Biochemist: How does a binder cover a helical surface where greasy side chains lie among carboxylates? That is the problem posed by this Hpt domain-containing protein from Jannaschia.

The target is: MIDRSRIEELQQEIGTDDLSFIVSVYLDEARTTLDQMAQGLSAEDYARAAHFLRSGALNIGLSGIAVLAAQMVSEIAANLYIAQPISAVRLGEVLDQTMAELEAISAVA

The starting minibinder is: MSSREIRRRLRLVLYLHLRLHGSKDEEIREELERAIDEAAERADAESIRAVLELFNEYFPGDPDIEGLVSRIIRRLIEEVEA

This is the structural model for those sequences.
Amino acid sequence: MIDRSRIEELQQEIGTDDLSFIVSVYLDEARTTLDQMAQGLSAEDYARAAHFLRSGALNIGLSGIAVLAAQMVSEIAANLYIAQPISAVRLGEVLDQTMAELEAISAVA
Amino acid sequence: MSSREIRRRLRLVLYLHLRLHGSKDEEIREELERAIDEAAERADAESIRAVLELFNEYFPGDPDIEGLVSRIIRRLIEEVEA
Repeated sequence: MIDRSRIEELQQEIGTDDLSFIVSVYLDEARTTLDQMAQGLSAEDYARAAHFLRSGALNIGLSGIAVLAAQMVSEIAANLYIAQPISAVRLGEVLDQTMAELEAISAVA
Repeated sequence: MSSREIRRRLRLVLYLHLRLHGSKDEEIREELERAIDEAAERADAESIRAVLELFNEYFPGDPDIEGLVSRIIRRLIEEVEA
């Protein structure tokens, strides 16, 4: 769920404290996006969620979230999001696994 | 929250934005840096919010600005007001 090389590169560029800060902000907002998806999103809000999730995930190196967000973007482009949208359950699973992998790195360091 | 910490966090936001866009408009970058320096000196919510407004002025409708950049800056405002 994570690109360790990308995360380590960013950590060296900005330091551990700043990395922890931006990751916490991103994951809090991703959790908010999860809650909104559970309530149902318009096509416009689904697209906005997909772009937010993808942008931050690629910047930080959260590859599991980035792949999921790319699938959301692909569904929008193919007009398939109505029939088989990415579920809040799936995003929750990806978020939980991403957090577990990030914690494993922090426990070693 | 110290002026040094505010400057570091706002420069972090600018760095993250430039990583995504690769923009080289030096005049815009310099203006953002000046606003960041003023916000660090004043260390108040008003001047920090002015940095966010400047991002929105120069990059209207940008998903990164409406998303992660805005959220980091708003978190910083909350910490200064606490």

Structural biologist: It meets that surface with helices 1 and 4. All structures and effects on binding here are computed, not measured. Each trial mutates the template, meaning the best binder so far.

Biochemist: What happens with R9N, R19L and R75M?

Structural biologist: They come out far behind in the prediction. The arginines form salt bridges with target D18, E13 and D28, respectively, which neutral replacements cannot do. That may be the cost, but the variant has no reliable placement to inspect.

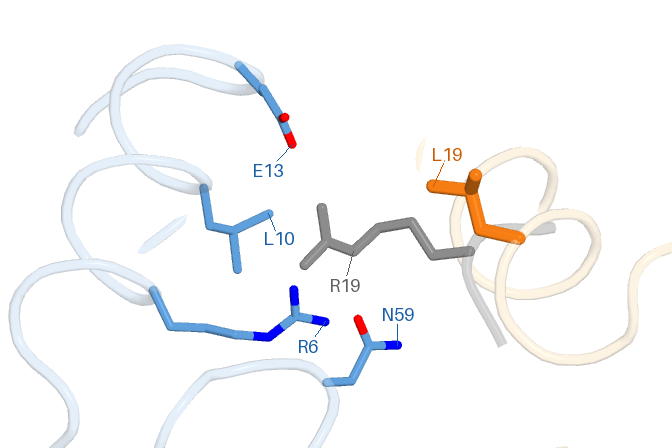
R19L overlaid on the template's pose near target R6, E13 and N59, with the old side chain gray, the new orange and target residues blue. Dashes in these pictures mark polar contacts in a single prediction; only those that persist from model to model count as bonds in the text.

Biochemist: And E30D, Y58F and L68E?

Structural biologist: That trial ranks far worse, and its binding mode is uncertain. Of the original residues, only L68 steadily touches the target, at Y26. I suspect a charge suits that aromatic neighbor poorly.

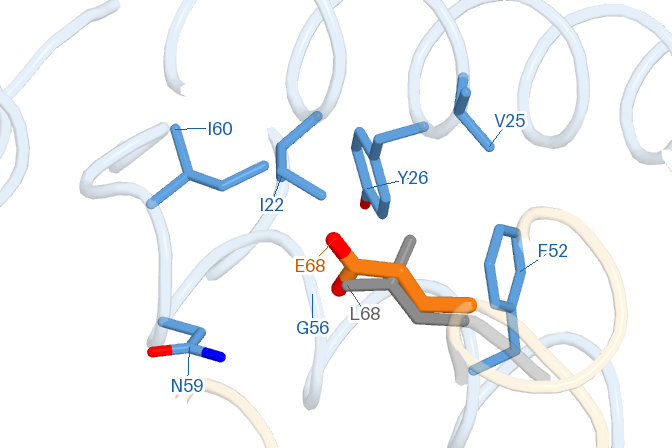
L68E near target I22, Y26 and F52.

Biochemist: What about R71K alone?

Structural biologist: It comes out ahead in the prediction and joins the template. On helix 4, lysine keeps arginine's packing and salt bridge with target E29, so the contacts don't explain the gain.

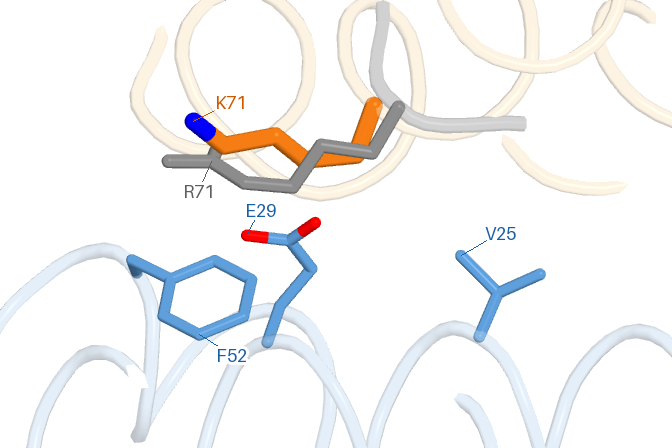
R71K beside target V25, E29 and F52.

Biochemist: What does L16E do?

Structural biologist: It is predicted to destabilize the complex greatly. This helix 1 leucine rests against target I22, with a backbone hydrogen bond to target N59. Glutamate loses these and sits near target E13, probably trading nonpolar packing for repulsion.

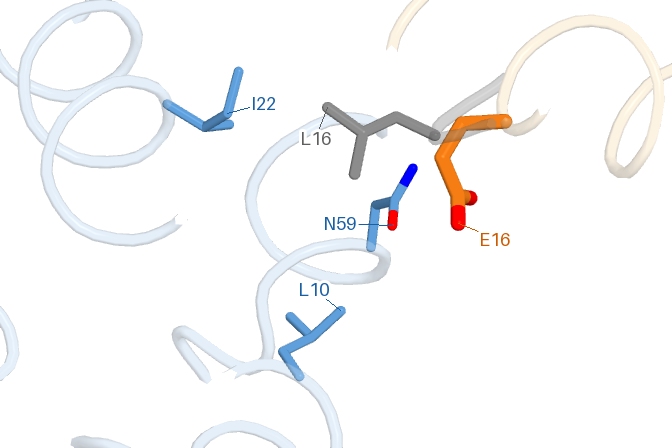
L16E among target L10, I22 and N59.

Biochemist: How about L12A, Y15H and I65P?

Structural biologist: They rank about level, so the template stays. Alanine keeps target I14 but loses target D18 and I22, histidine preserves tyrosine's contacts with target E13 and I14, and position 65 makes no lasting contact. Packing gained elsewhere may offset the losses.

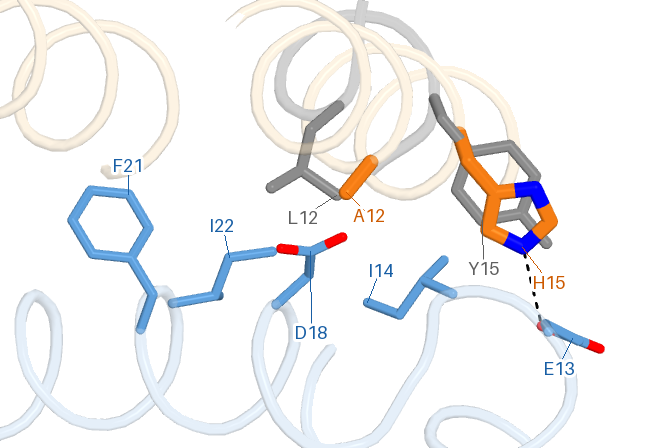
L12A and Y15H near target E13, I14 and D18.

Biochemist: And L12A with L20Q and E66D?

Structural biologist: This combination is computed to be favorable and becomes the template. Alanine again keeps just target I14, and position 66 stays off the interface. Glutamine retains leucine's packing against target N59 and adds a hydrogen bond. Pairing those amides plausibly helps, though no mutation is isolated.

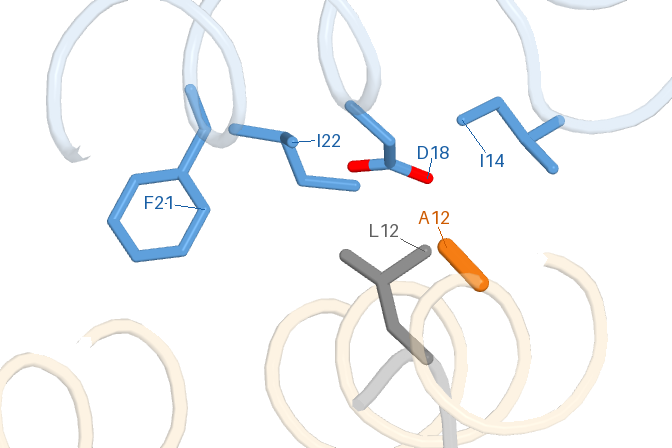
L12A facing target I14, D18 and I22.

Biochemist: What if K71R restores the arginine?

Structural biologist: The prediction is essentially unchanged, and lysine stays. Arginine keeps the bridge to target E29 and also reaches target F52. In this background, either positive side chain seems to serve.

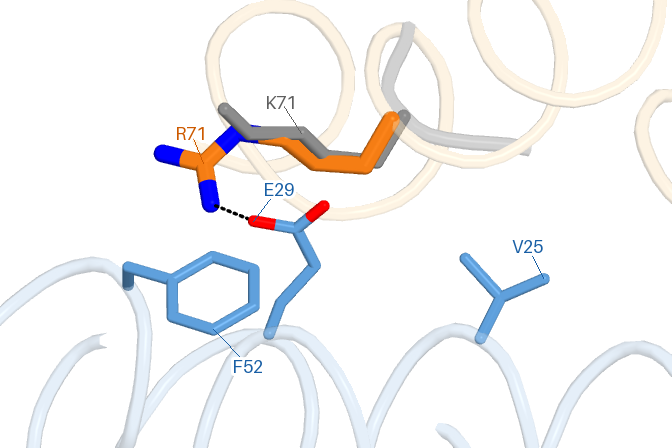
K71R beside target E29 and F52.

Biochemist: Where do A12V, G67P and K71E land?

Structural biologist: Behind the template in the prediction. Valine adds contact with target D18 and I22, and proline settles against target H51 and F52. But glutamate replaces the bridge to target E29 with like charges, which may outweigh that packing.

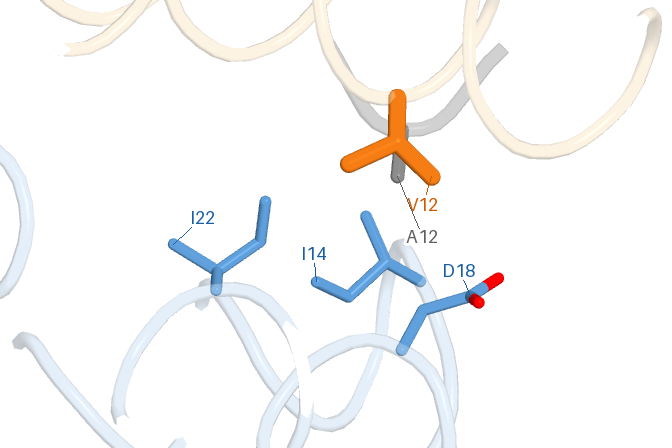
A12V near target I14, D18 and I22.

Biochemist: What of R9G, P63S and L76M?

Structural biologist: They rank worse. Glycine gives up the bridge to target D18 and packing against target F21, the likeliest cost. Serine loses only a glancing touch on target S55, while methionine meets target F21 as leucine does.

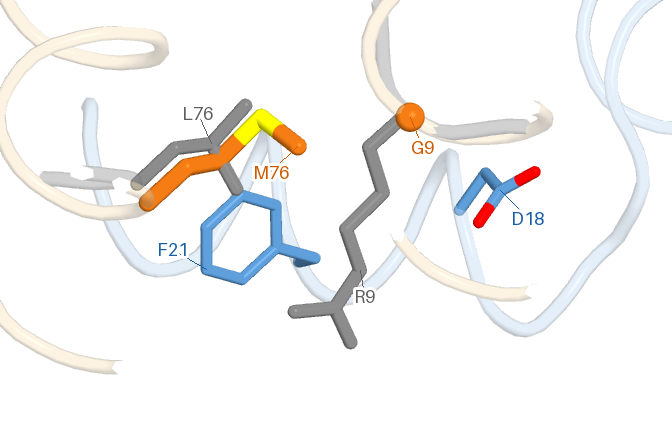
R9G and L76M with target D18 and F21.

Biochemist: And R8K with K71D?

Structural biologist: The pair is computed to be unfavorable. Lysine still touches target D18 but lacks arginine's salt bridge, and aspartate turns attraction to target E29 into likely repulsion. Either could be responsible.

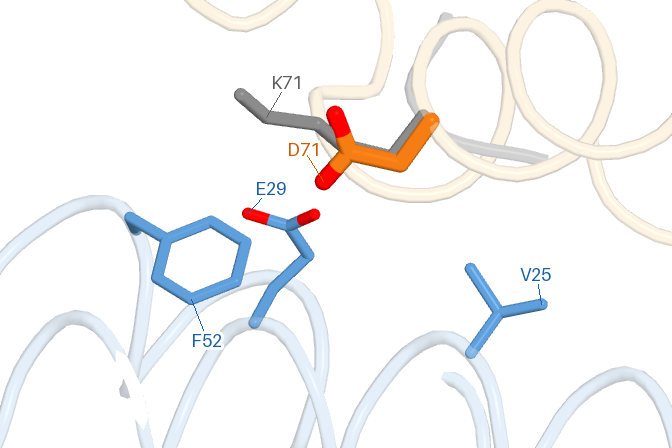
K71D near target V25 and E29.

Biochemist: How do I72V and E79L fare?

Structural biologist: They are predicted to stabilize the complex, and both enter the template. The smaller valine retains target F21, I22 and V25. Farther along helix 4, leucine lies against target F21, which glutamate only grazes. Nonpolar cover for that ring may help, as may binder L68 now reaching target I22.

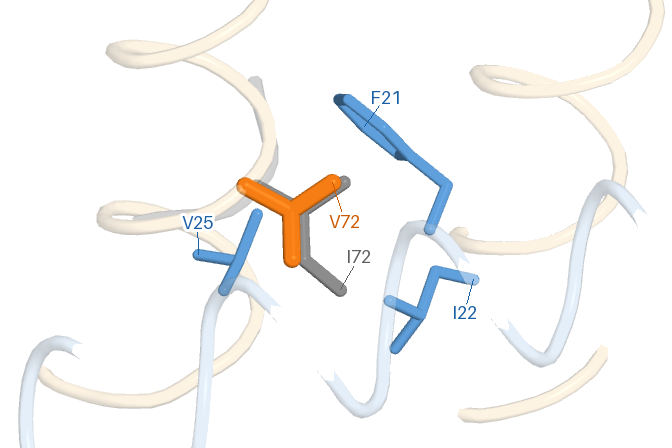
I72V against target F21, I22 and V25.

Biochemist: What about R8I, L16V and R75K?

Structural biologist: That trial falls far behind in the prediction. The bridges from position 8 to target D18 and from 75 to target D28 disappear, although lysine is still positive. The shorter valine keeps target N59 but loses the hydrophobic target residues L10, I22 and I60. Any of these losses could matter.

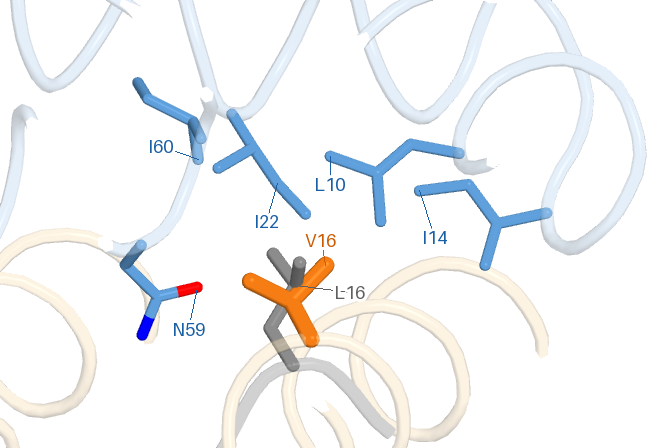
L16V among target L10, I22, N59 and I60.

Biochemist: And R9M by itself?

Structural biologist: It ranks worse. Methionine lies against target D18, F21 and I22 but cannot form arginine's bridge to that aspartate. Extra packing apparently doesn't repay the lost charge pair.

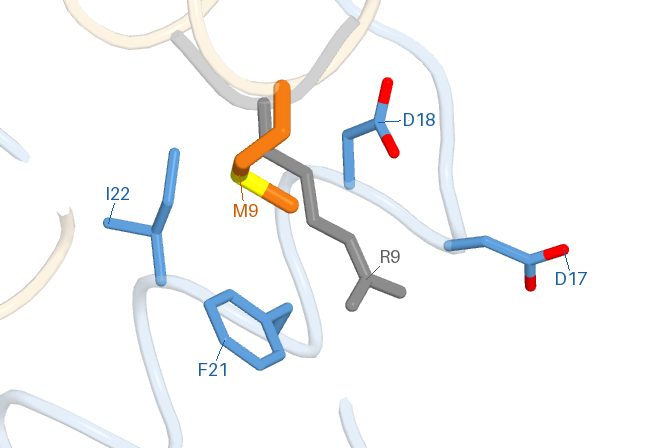
R9M beside target D18, F21 and I22.

Biochemist: What comes of A12L and R19M?

Structural biologist: They are computed to be strongly unfavorable. Methionine loses arginine's bridge to target E9 and finds no steady partner. Leucine regains target D18 and I22, while binder L16 loses target L10 and I22, perhaps through crowding.

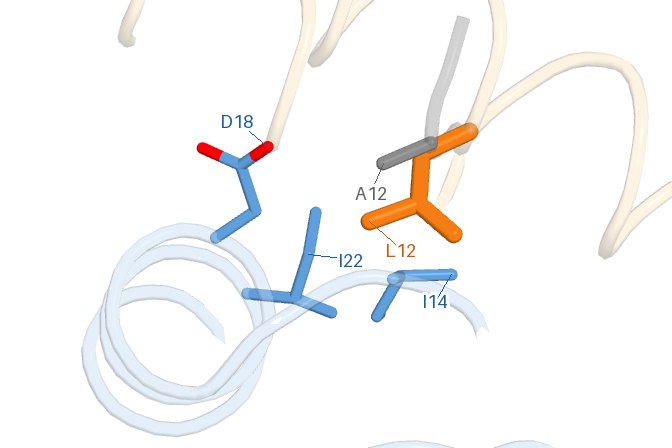
A12L facing target I14, D18 and I22.

Biochemist: How about A12M, Y15V and R75L?

Structural biologist: They rank far worse. Methionine spreads onto target D18, F21 and I22, and valine keeps target E13 and I14. However, leucine loses target F21 and the bridge to target D28, and binder V72 slips off target I22 and V25. Helix 4's grip probably suffers.

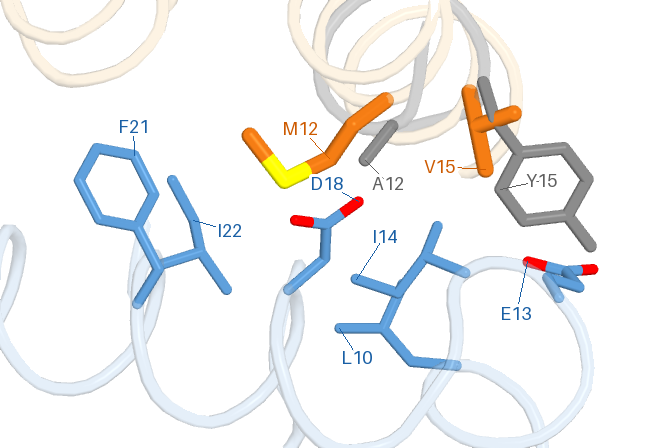
A12M and Y15V near target E13, I14, F21 and I22.

Biochemist: And A12I alone?

Structural biologist: It is predicted to destabilize the complex. Isoleucine adds target D18 and I22, but binder L16 loses target L10, I22 and I60. I infer that bulk here can dislodge the leucine a helical turn away.

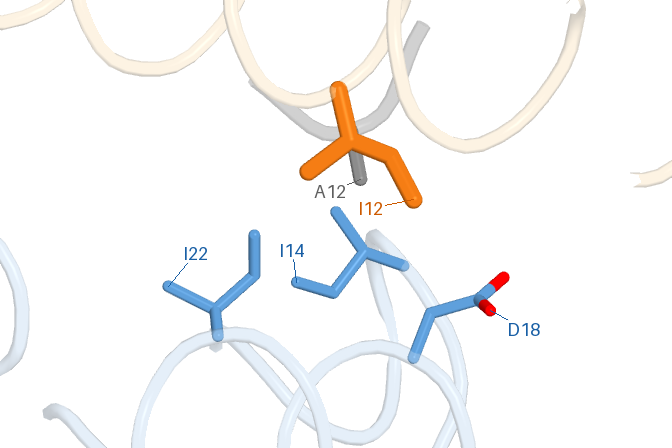
A12I beside target I14, D18 and I22.

Biochemist: What do A12K, L16K and Q20N give?

Structural biologist: A variant far behind in the prediction, with no dependable binding geometry. The lysines put charge where the template meets hydrophobic target residues such as I14 and I22, and the shorter asparagine might miss target N59, but these explanations are tentative.

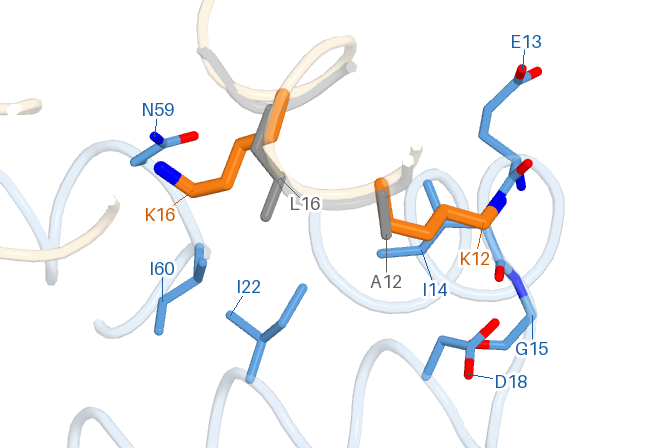
L16K and A12K overlaid on the template's pose near target I14, I22 and I60.

Biochemist: Which design ranks best overall?

Structural biologist: The one carrying L12A, L20Q, E66D, R71K, I72V and E79L. It ranks far better than the start, with a confidently predicted interface.

Its sequence is: MSSREIRRRLRAVLYLHLRQHGSKDEEIREELERAIDEAAERADAESIRAVLELFNEYFPGDPDIDGLVSKVIRRLIELVEA

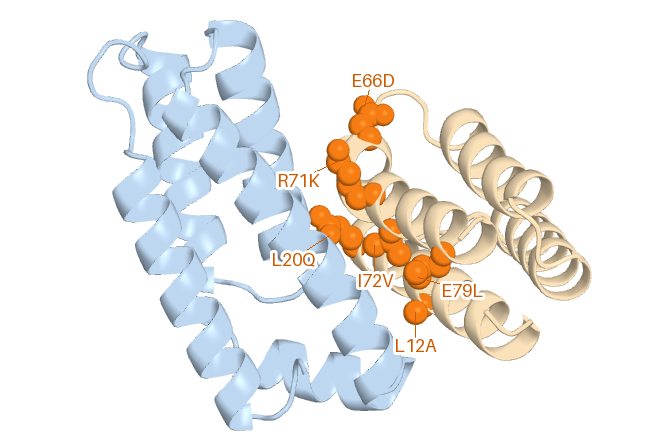
The final complex, with the target pale blue, the binder pale orange and side chains that differ from the start as orange spheres.

Biochemist: So what does this target want from a binder?

Structural biologist: The predictions favor a nonpolar center bordered by positive charges. Binder L16 covers target L10, I22 and I60, while binder L68, V72, L76 and L79 share the patch formed by target F21, I22, V25 and Y26. Alanine at binder position 12 appears to leave L16 room.

Around that center, binder R8 and R9 pair with target D18, and binder R19, K71 and R75 with target E9, E29 and D28, respectively. Binder Q20 and D64 offer hydrogen bonds to target N59. Several of these preferences rest only on modelled contacts or grouped mutations.

On the binder, the predictions argue against charge at 16 or 68, an acid at 71, removing the bridging arginines, and added bulk at 12, where extra contacts can come at a neighbor's expense.